# Reading a Nanobody Interface on an ABC Transporter Domain

The surface this binder covers has a greasy middle and a charged rim. On the target, V48, L50, Y79, I81, F87, L90, L98 and F102 offer hydrophobic or aromatic contact. Around them sit the arginines R74, R94, R101 and R147, along with two acids, E71 and D83. The target is an ABC-type quaternary amine transporter, perhaps one domain of it; such transporters use ATP to move molecules across membranes.

A structure prediction model produces the structures and the binding outcomes described here; nothing is measured, and whether any design really binds is unknown.

Target sequence: MIAVENVSKTYGGQTALAATSLDFAEGKTTVLIGPSGCGKSTLLRIIVGLITPDAGRVALDGQEMTPASAERLRHGIGYVIQDGGLFPHLTAERNVTLLARFLGRPNGEMEGRVKELADLVQLPRESLARFPANLSGGQRQRVGLMRALMLDPKLLLLDEPLGALDPITRYELQTQLKEIFERLGKTVILVTHDMGEAAYFATGEIVLMQSGKIVQRGSLDDLLERPAQPYVSQFIRAQRSPLADVPEVPSA

The binder is a nanobody, a single antibody domain that makes contact mainly through three loops, CDR1, CDR2 and CDR3. Residues are counted straight along each chain, not by an antibody numbering scheme.

Starting nanobody: QVQLQESGGGLVQAGGSLRLSCAASGNISSLKFMGWYRQAPGKERELVASIIAGIEIGYADSVKGRFTISRDNAKNTVYLQMNSLKPEDTAVYYCAAPKSLLVLSLGGRAENMDYWGQGTQVTVSS

Predicted starting complex, target first:
Amino acid sequence: MIAVENVSKTYGGQTALAATSLDFAEGKTTVLIGPSGCGKSTLLRIIVGLITPDAGRVALDGQEMTPASAERLRHGIGYVIQDGGLFPHLTAERNVTLLARFLGRPNGEMEGRVKELADLVQLPRESLARFPANLSGGQRQRVGLMRALMLDPKLLLLDEPLGALDPITRYELQTQLKEIFERLGKTVILVTHDMGEAAYFATGEIVLMQSGKIVQRGSLDDLLERPAQPYVSQFIRAQRSPLADVPEVPSA
Amino acid sequence: QVQLQESGGGLVQAGGSLRLSCAASGNISSLKFMGWYRQAPGKERELVASIIAGIEIGYADSVKGRFTISRDNAKNTVYLQMNSLKPEDTAVYYCAAPKSLLVLSLGGRAENMDYWGQGTQVTVSS
Repeated sequence: MIAVENVSKTYGGQTALAATSLDFAEGKTTVLIGPSGCGKSTLLRIIVGLITPDAGRVALDGQEMTPASAERLRHGIGYVIQDGGLFPHLTAERNVTLLARFLGRPNGEMEGRVKELADLVQLPRESLARFPANLSGGQRQRVGLMRALMLDPKLLLLDEPLGALDPITRYELQTQLKEIFERLGKTVILVTHDMGEAAYFATGEIVLMQSGKIVQRGSLDDLLERPAQPYVSQFIRAQRSPLADVPEVPSA
Repeated sequence: QVQLQESGGGLVQAGGSLRLSCAASGNISSLKFMGWYRQAPGKERELVASIIAGIEIGYADSVKGRFTISRDNAKNTVYLQMNSLKPEDTAVYYCAAPKSLLVLSLGGRAENMDYWGQGTQVTVSS
């Protein structure tokens, strides 16, 4: 379980994150959504312990995230970023196993885990020997997911995981991610700008942020049918595709 | 808190050699990842060489076989030996390290480094 309690952050007099409290439902996907600069990035960095908040605290499994505890606690967090985040001079396999090798895990254990994960994300085994420059964008993202899952973390943090992919690859990976989250029962925090992704992935709450604050949290229906303020409806409408002229989904 | 300072840059003719040093304040052994980066005018910083204690040494393709990274824990120093220098190696060279092992899950991109030296200029004339 992860808990965010009254955390805030100010840079040079500008509030990056106002006092924010959130609990993330265990075994569910919570989606953070909002415009650029809304505080999503600051909140993510506080959760993973890269930024110390000015006030408040973060706890993972009842243990406070501090500069002293952060390194140990981060072993329980799998992190997936938009471009894969792979070391270009390491093969896919060596990228996936890097932290496990640093921690001294047995070779046989790592080999078995890599094979299991390659099957899970549907990465061809021969791709494990390739460098990132010789992988497609979708393959690099699958390798990044394998790396995030390598230590079997309780928490997955995905930062725009589909944002750099072509539409067909995005659809394929989107479907796989949802199945993986459900099968593994991981607690997931997904950050996206795309309301369609939020609707697709959220099994916990959708949390809409603006200007360092939570504007509304709840189900998709709550945001659509019971908006807390006009901005919520405005944000959702601004994300409608040109095909929004087809028959509307009925309001509640 | 770690402070990094580079030295050893200068002007050298093509084919020559330079040895860069990166001196660290504090215990360098607590820094598991150390990298050398370079930035040519108008370009982004790029990872040139990295050392991950006890695990990996890596080089960008453009310098492989010519550059060697090494680490002397007793002197709290990381070195970059640069041989067979070319005009395209001209850049400001920086050493850098992250605060956390999270970098091992994010790649060696410059945006993930927390401690930076001030840089040392390397100029290779043709």

In the starting model, the binder's CDR2 residue E56 forms salt bridges with the target's R94 and R101. CDR3 supplies much of the rest: L102 lies against V48, L50, R74 and Y79, L104 against L98, L99 and F102, and R109 pairs with D83. This design is the first reference. Each trial swaps residues in the reference, and a trial that improves on it becomes the new one.

## A53->V + S100->V + G108->A

Problem: A53 is in CDR2, while S100 and G108 are in CDR3. All three swaps add a little hydrophobic bulk, and S100->V also removes a hydroxyl. Does the extra bulk help?

Solution: Computed binding goes down, so the starting design remains the reference. S100 hydrogen-bonds to the target's R74; V100 only rests against it. V53 finds no steady partner, just like A53. A108 gains contact with F87, but the binder's L106 loses I81. A likely reason is that valine's side chain cannot replace serine's hydrogen bond, though the three swaps are not separated.

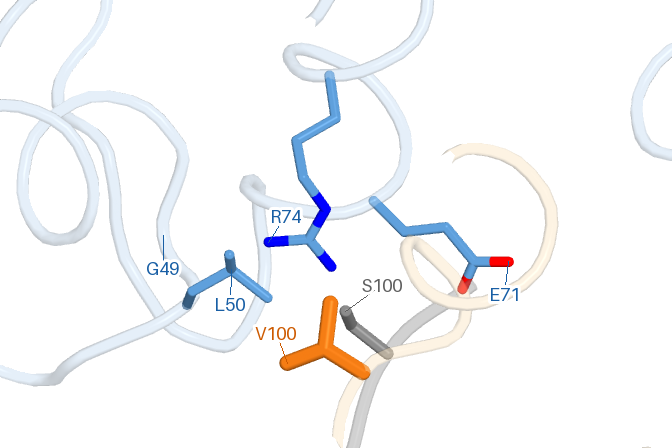
Close-up of S100->V beside the target's G49, L50, E71 and R74, with the old side chain gray, the new one orange and the target's residues blue. These views use one predicted model apiece and draw its polar contacts as dashes; the description keeps to bonds found in a majority of the models.

## A53->L + S100->N + S105->D

Problem: The same CDR2 position now receives a longer leucine. In CDR3, S100 becomes asparagine and S105 becomes aspartate, which brings a negative charge. What does this set do?

Solution: Computed binding goes up, and all three swaps enter the reference. L53 reaches the target's L98 and F102, which A53 did not. D105 forms a salt bridge with R74 and touches Y79, while its backbone keeps the hydrogen bond to R147. N100 gives up the serine's bond to R74 and merely grazes L50. Elsewhere, the binder's K32 pairs with E71 and L47 meets H89, while L101 and L104 lose some contacts. The new charge pairing probably helps, but the trial cannot apportion credit.

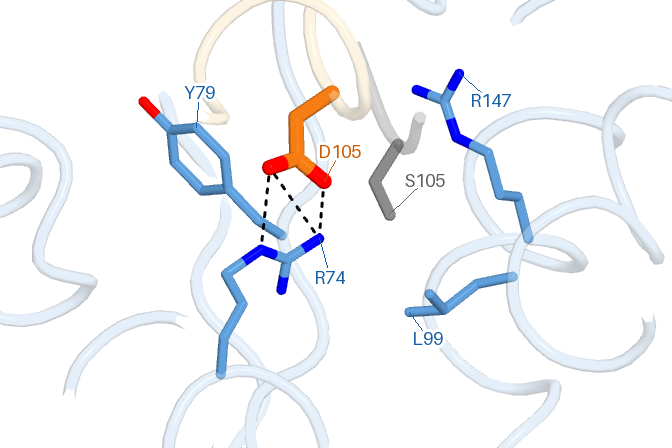
Close-up of S105->D beside the target's R74, Y79, L99 and R147.

## G58->A + L106->F

Problem: G58, in CDR2, gains a single methyl group. L106, in CDR3, trades a branched aliphatic side chain for an aromatic ring. Is either kind of growth welcome?

Solution: Computed binding goes up again, and both swaps are carried forward. A58 settles against the target's H89 and L90, where G58 made only slight contact. F106 keeps L106's contact with I81 and adds Y79. The larger hydrophobic surface plausibly explains the gain, though the pair is tested only together.

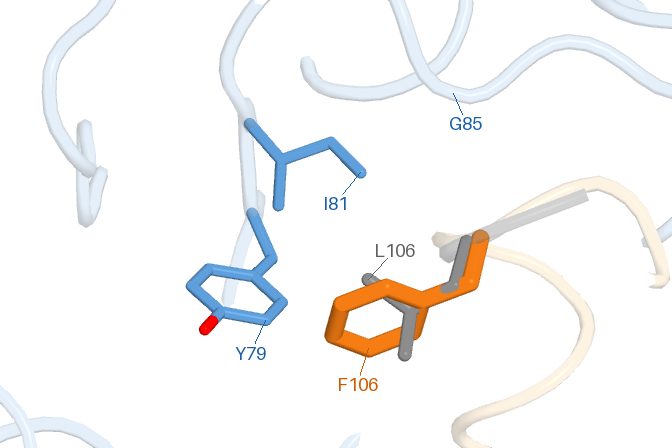
Close-up of L106->F beside the target's Y79, I81 and G85.

## L53->A + D105->S + A110->P

Problem: Two positions return to their starting residues, L53 in CDR2 and D105 in CDR3. A110, also in CDR3, becomes proline. How much depends on them?

Solution: Computed binding goes down by a large margin, and the reference stands. A53 has no steady contact, so the target's L98 and F102 lose their leucine partner. S105 keeps the backbone hydrogen bond to R147 but loses the salt bridge with R74 and the contact with Y79. A110 has no steady contact before or after its swap. Losing hydrophobic contact and a charge pair together may explain the size of the drop.

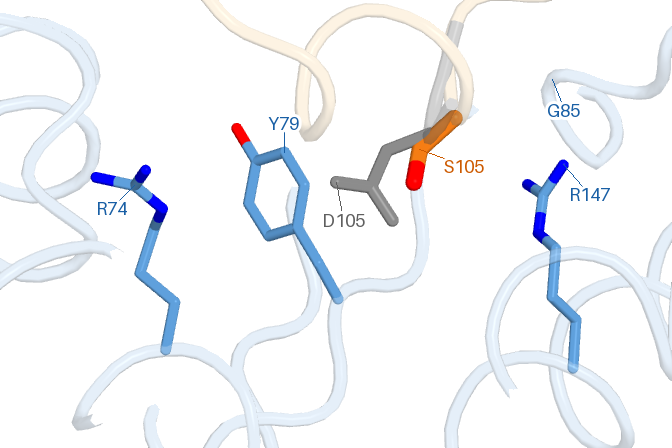
Close-up of D105->S beside the target's R74, Y79, G85 and R147.

## N100->S + D105->S

Problem: Both swaps are in CDR3, and both restore the serine of the starting design. L53 stays in place this time. Does that change the picture?

Solution: Computed binding goes down plainly, though not as steeply as in the previous trial. S105 again keeps only its backbone bond to the target's R147, without the salt bridge to R74 or the contact with Y79. N100 had just a light touch on L50, and S100 has nothing steady. The lost charge pair is the likelier cost, but N100->S needs its own check.

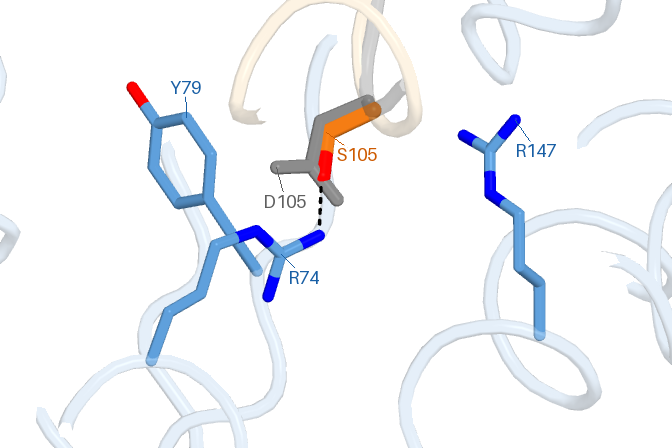
Close-up of D105->S beside the target's R74, Y79 and R147.

## N100->S + A110->P

Problem: Here N100->S appears without any change at D105. Its companion is the CDR3 swap to proline at 110. What is left of the effect?

Solution: Computed binding holds about level, so the reference is kept. S100 grazes the target's L50 just as N100 does, and position 110 has no steady contact either way. With so little contact changing, a level result makes sense. It also strengthens the case that D105->S carries most of the cost in the previous trial.

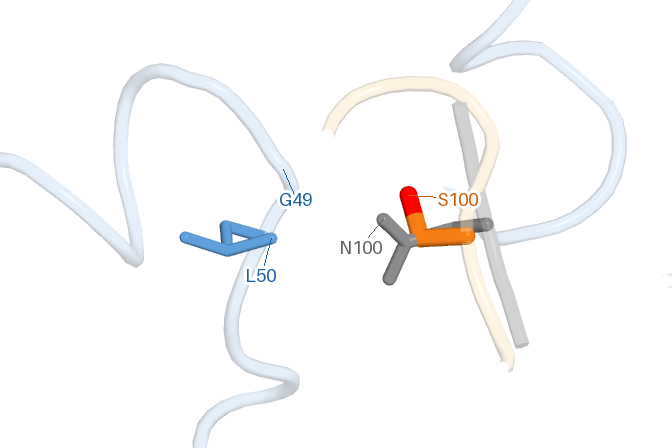
Close-up of N100->S beside the target's G49 and L50.

## L104->W + D105->Q

Problem: Two neighbors in CDR3 change at once. L104 becomes a large tryptophan, and D105 becomes glutamine, which is polar but uncharged. Can added bulk offset a missing charge?

Solution: Computed binding goes down, and neither swap is kept. W104 covers more of the target, touching F87, L98, L99 and R147, but L104's backbone hydrogen bond to R147 disappears. Q105 retains the contact with Y79 and its own backbone bond to R147, yet not the salt bridge with R74. The binder's L101 also loses E71. Glutamine's lack of charge is a reasonable explanation, although L104->W may contribute.

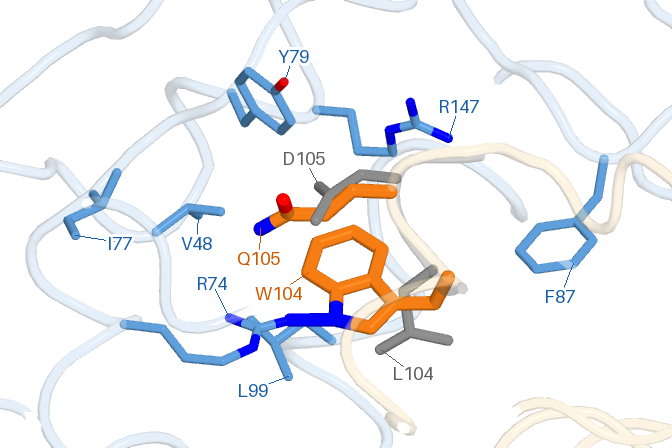
Close-up of L104->W and D105->Q beside the target's V48, R74, I77, Y79, F87, L99 and R147.

## L53->A + V103->G + F106->P

Problem: One CDR2 side chain and two in CDR3 are cut back or replaced. V103 becomes glycine, the most flexible residue, and F106 becomes proline, a rigid one. Does the interface tolerate this?

Solution: Computed binding goes down sharply, and the model no longer places the nanobody with confidence. There are therefore no new contacts to interpret. In the reference, L53 rests against the target's L98 and F102, F106 against Y79 and I81, and V103 just brushes F87. Removing two hydrophobic anchors is a plausible cause, with the shares unknown.

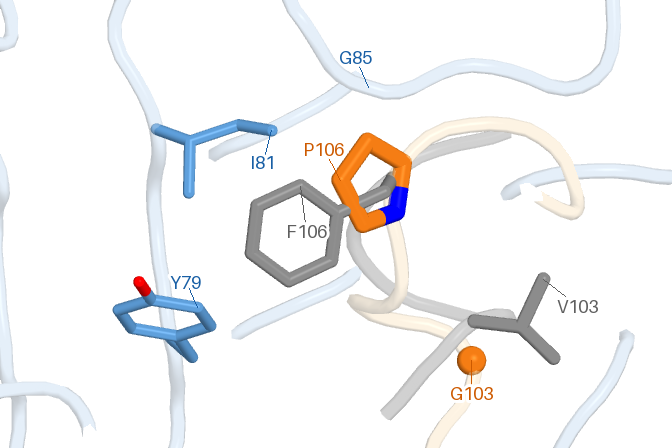
Close-up of V103->G and F106->P beside the target's Y79, I81 and G85.

## V103->L + D105->S

Problem: V103, in CDR3, grows by one carbon into leucine, while D105 becomes serine. Can a new hydrophobic contact make up for the altered polar one?

Solution: Computed binding goes down. L103 does gain the target's L50, and the binder's N100 now hydrogen-bonds to the backbone of G49. S105, however, loses the salt bridge with R74 and the contact with Y79, keeping only its backbone bond to R147. The gains apparently do not repay the lost charge pair, and the reference is unchanged.

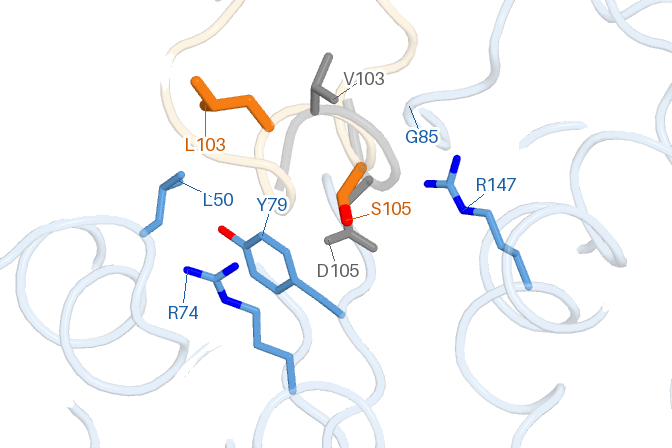
Close-up of V103->L and D105->S beside the target's L50, R74, Y79, G85 and R147.

## E56->Y + L102->W + L104->F

Problem: Three aromatic residues arrive together, one in CDR2 at E56 and two in CDR3. The surface has plenty of hydrophobic area to meet them. Is more aromatic contact better?

Solution: Computed binding goes down, even though contacts multiply. W102 adds the target's I77 and Y79 and hydrogen-bonds to the backbone of V48. F104 adds L98 and keeps its backbone bond to R147. Y56 still touches L90 and L98 and hydrogen-bonds to R101, but E56's salt bridges with R94 and R101 are gone. Tyrosine carries no negative charge to offer those arginines, which may outweigh the gains.

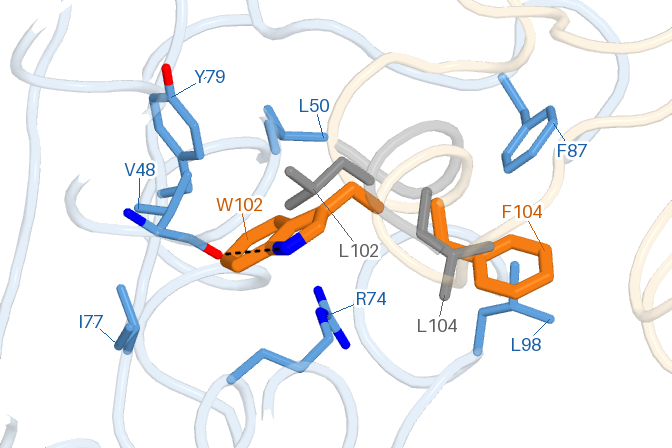
Close-up of L102->W and L104->F beside the target's V48, L50, R74, I77, Y79, F87 and L98.

## L53->V + A58->H + V103->F

Problem: In CDR2, L53 shrinks to valine and A58 grows to histidine. In CDR3, V103 becomes phenylalanine. How does the surface take this reshuffling?

Solution: Computed binding goes down steeply, and the pose is lost, leaving no new contacts to compare. The reference has L53 against the target's L98 and F102, and A58 snug against H89 and L90. Histidine may be too bulky where alanine sits so close, but the trial does not isolate it.

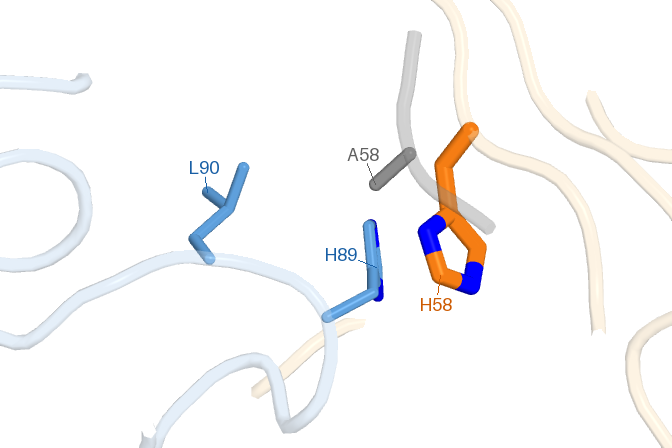
Close-up of A58->H beside the target's H89 and L90.

## D105->S + R109->G

Problem: Both swaps remove a charge from CDR3, one negative and one positive. R109->G also strips away a long side chain. What follows?

Solution: Computed binding goes down by a wide margin, more than when D105->S accompanies N100->S. S105 loses the salt bridge with the target's R74 and the contact with Y79. R109 touches I81, Q82, D83 and G85 only lightly in the reference, but G109 has no steady contact at all. The extra loss suggests that arginine matters, perhaps through its positive charge near D83.

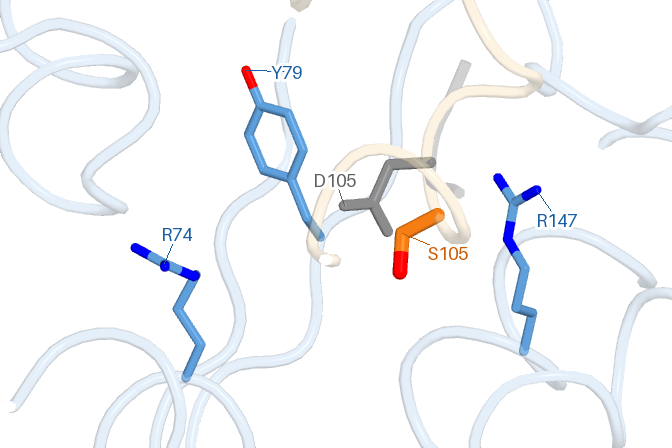
Close-up of D105->S beside the target's R74, Y79 and R147.

## I52->Y + E56->Y + A58->E

Problem: All three swaps fall in CDR2. Two bring tyrosines, and the third puts a negative charge at position 58. Can this loop absorb so much change?

Solution: Computed binding goes down heavily, without a trustworthy pose. In the reference, I52 lies against the target's F87, L90 and L98, E56 pairs with R94 and R101, and A58 rests on H89 and L90. E56->Y also appears in an earlier trial that loses less and keeps its pose, so the other two swaps probably add to the damage.

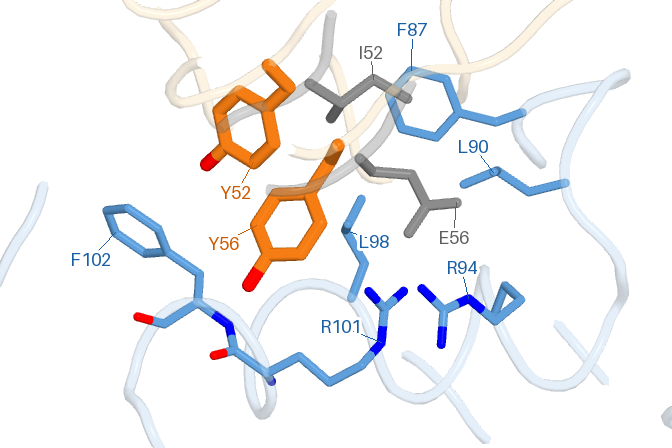
Close-up of I52->Y and E56->Y, laid onto the earlier design's pose, beside the target's F87, L90, R94, L98, R101 and F102.

## F33->D + L53->Y

Problem: F33, in CDR1, changes from an aromatic residue to a charged one. In CDR2, L53 becomes tyrosine, which is larger and carries a hydroxyl. Does the interface hold?

Solution: Computed binding goes down a great deal, and the model finds no reliable placement. F33 normally meets the target's F87, and L53 meets L98 and F102. Aspartate's charge is a poor match for an aromatic partner, a likely part of the loss, though L53->Y may share in it.

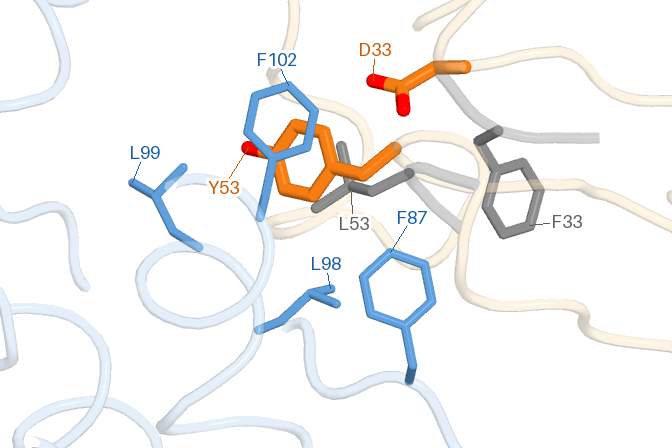
Close-up of F33->D and L53->Y beside the target's F87, L98, L99 and F102.

## I52->V + L53->M + G107->R

Problem: Two CDR2 swaps stay hydrophobic and change mainly size or shape. In CDR3, G107->R replaces the smallest residue with a long, charged one. Which kind of change matters here?

Solution: Computed binding goes down severely, again with no dependable pose. G107 shares a backbone-to-backbone hydrogen bond with the target's G85, and arginine's bulk may not fit so close to it. The CDR2 swaps look milder, but nothing here clears them.

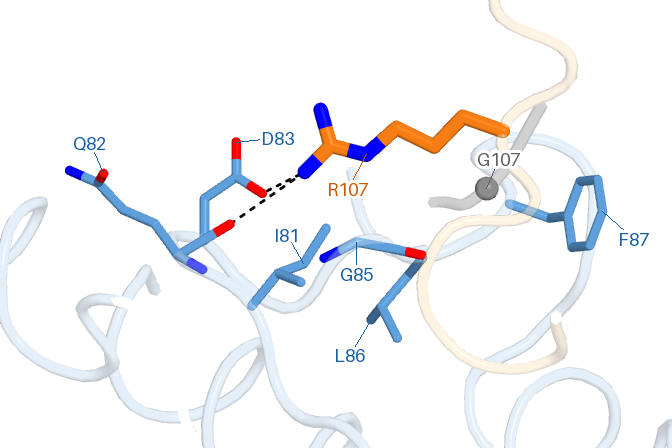
Close-up of G107->R beside the target's I81, Q82, D83, G85, L86 and F87.

## L53->V + D105->N + G108->Q

Problem: L53, in CDR2, becomes valine. In CDR3, D105 becomes asparagine, similar in size but neutral, and G108 becomes glutamine. Is near-matching shape enough?

Solution: Computed binding goes down drastically, and the pose is no longer confident. The reference depends on L53 for contact with the target's L98 and F102, and on D105 for the salt bridge with R74. Asparagine cannot supply that charge, which may explain part of the fall; the other swaps remain entangled with it.

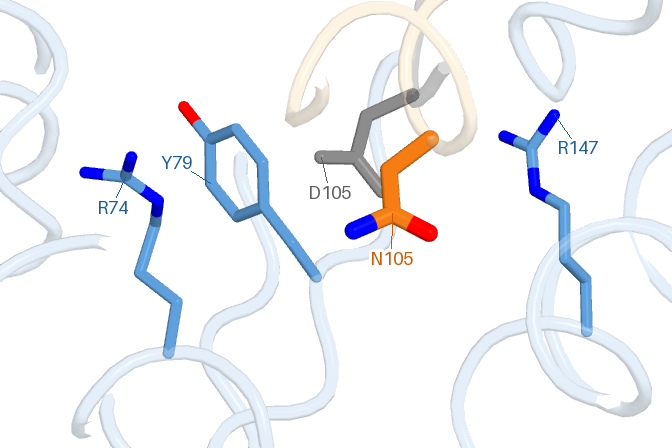
Close-up of D105->N beside the target's R74, Y79 and R147.

## The best design

The last reference is the overall best. It carries A53->L, G58->A, S100->N, S105->D and L106->F, and its computed binding is far above the start, with a confidently predicted interface.

Final nanobody: QVQLQESGGGLVQAGGSLRLSCAASGNISSLKFMGWYRQAPGKERELVASIILGIEIAYADSVKGRFTISRDNAKNTVYLQMNSLKPEDTAVYYCAAPKNLLVLDFGGRAENMDYWGQGTQVTVSS

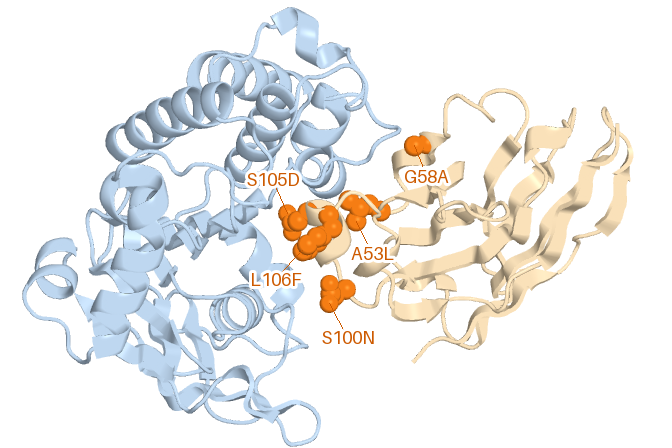
The whole final complex, with the target pale blue, the binder pale orange and the side chains that differ from the start shown as orange spheres.

## What this target wants from a binder

The predictions favor a hydrophobic CDR2 with one well-placed acid. Leucine at binder position 53 reaches the target's L98 and F102; alanine, valine, methionine and tyrosine all appear in losing trials, though always with other swaps. I52 and a small alanine at 58 suit the neighboring surface around F87, H89 and L90. E56 should stay negative to face R94 and R101. In CDR1, an aromatic residue at 33 suits F87.

In CDR3, position 105 gives the most consistent lesson. Aspartate pairs with the target's R74, and every trial that replaces it with serine, glutamine or asparagine loses computed binding. Phenylalanine at 106 suits Y79 and I81, glycine at 107 stays close to G85, and R109 seems worth keeping near D83. Position 100 is more forgiving: asparagine and serine look interchangeable in the improved design.

What to avoid is trading a salt bridge for bulk, placing a charge against the hydrophobic patch, or crowding the tight spots at 58 and 107. Extra contacts alone do not guarantee better predicted binding. Since most swaps are tested in groups, these lessons are best treated as leads to test one at a time.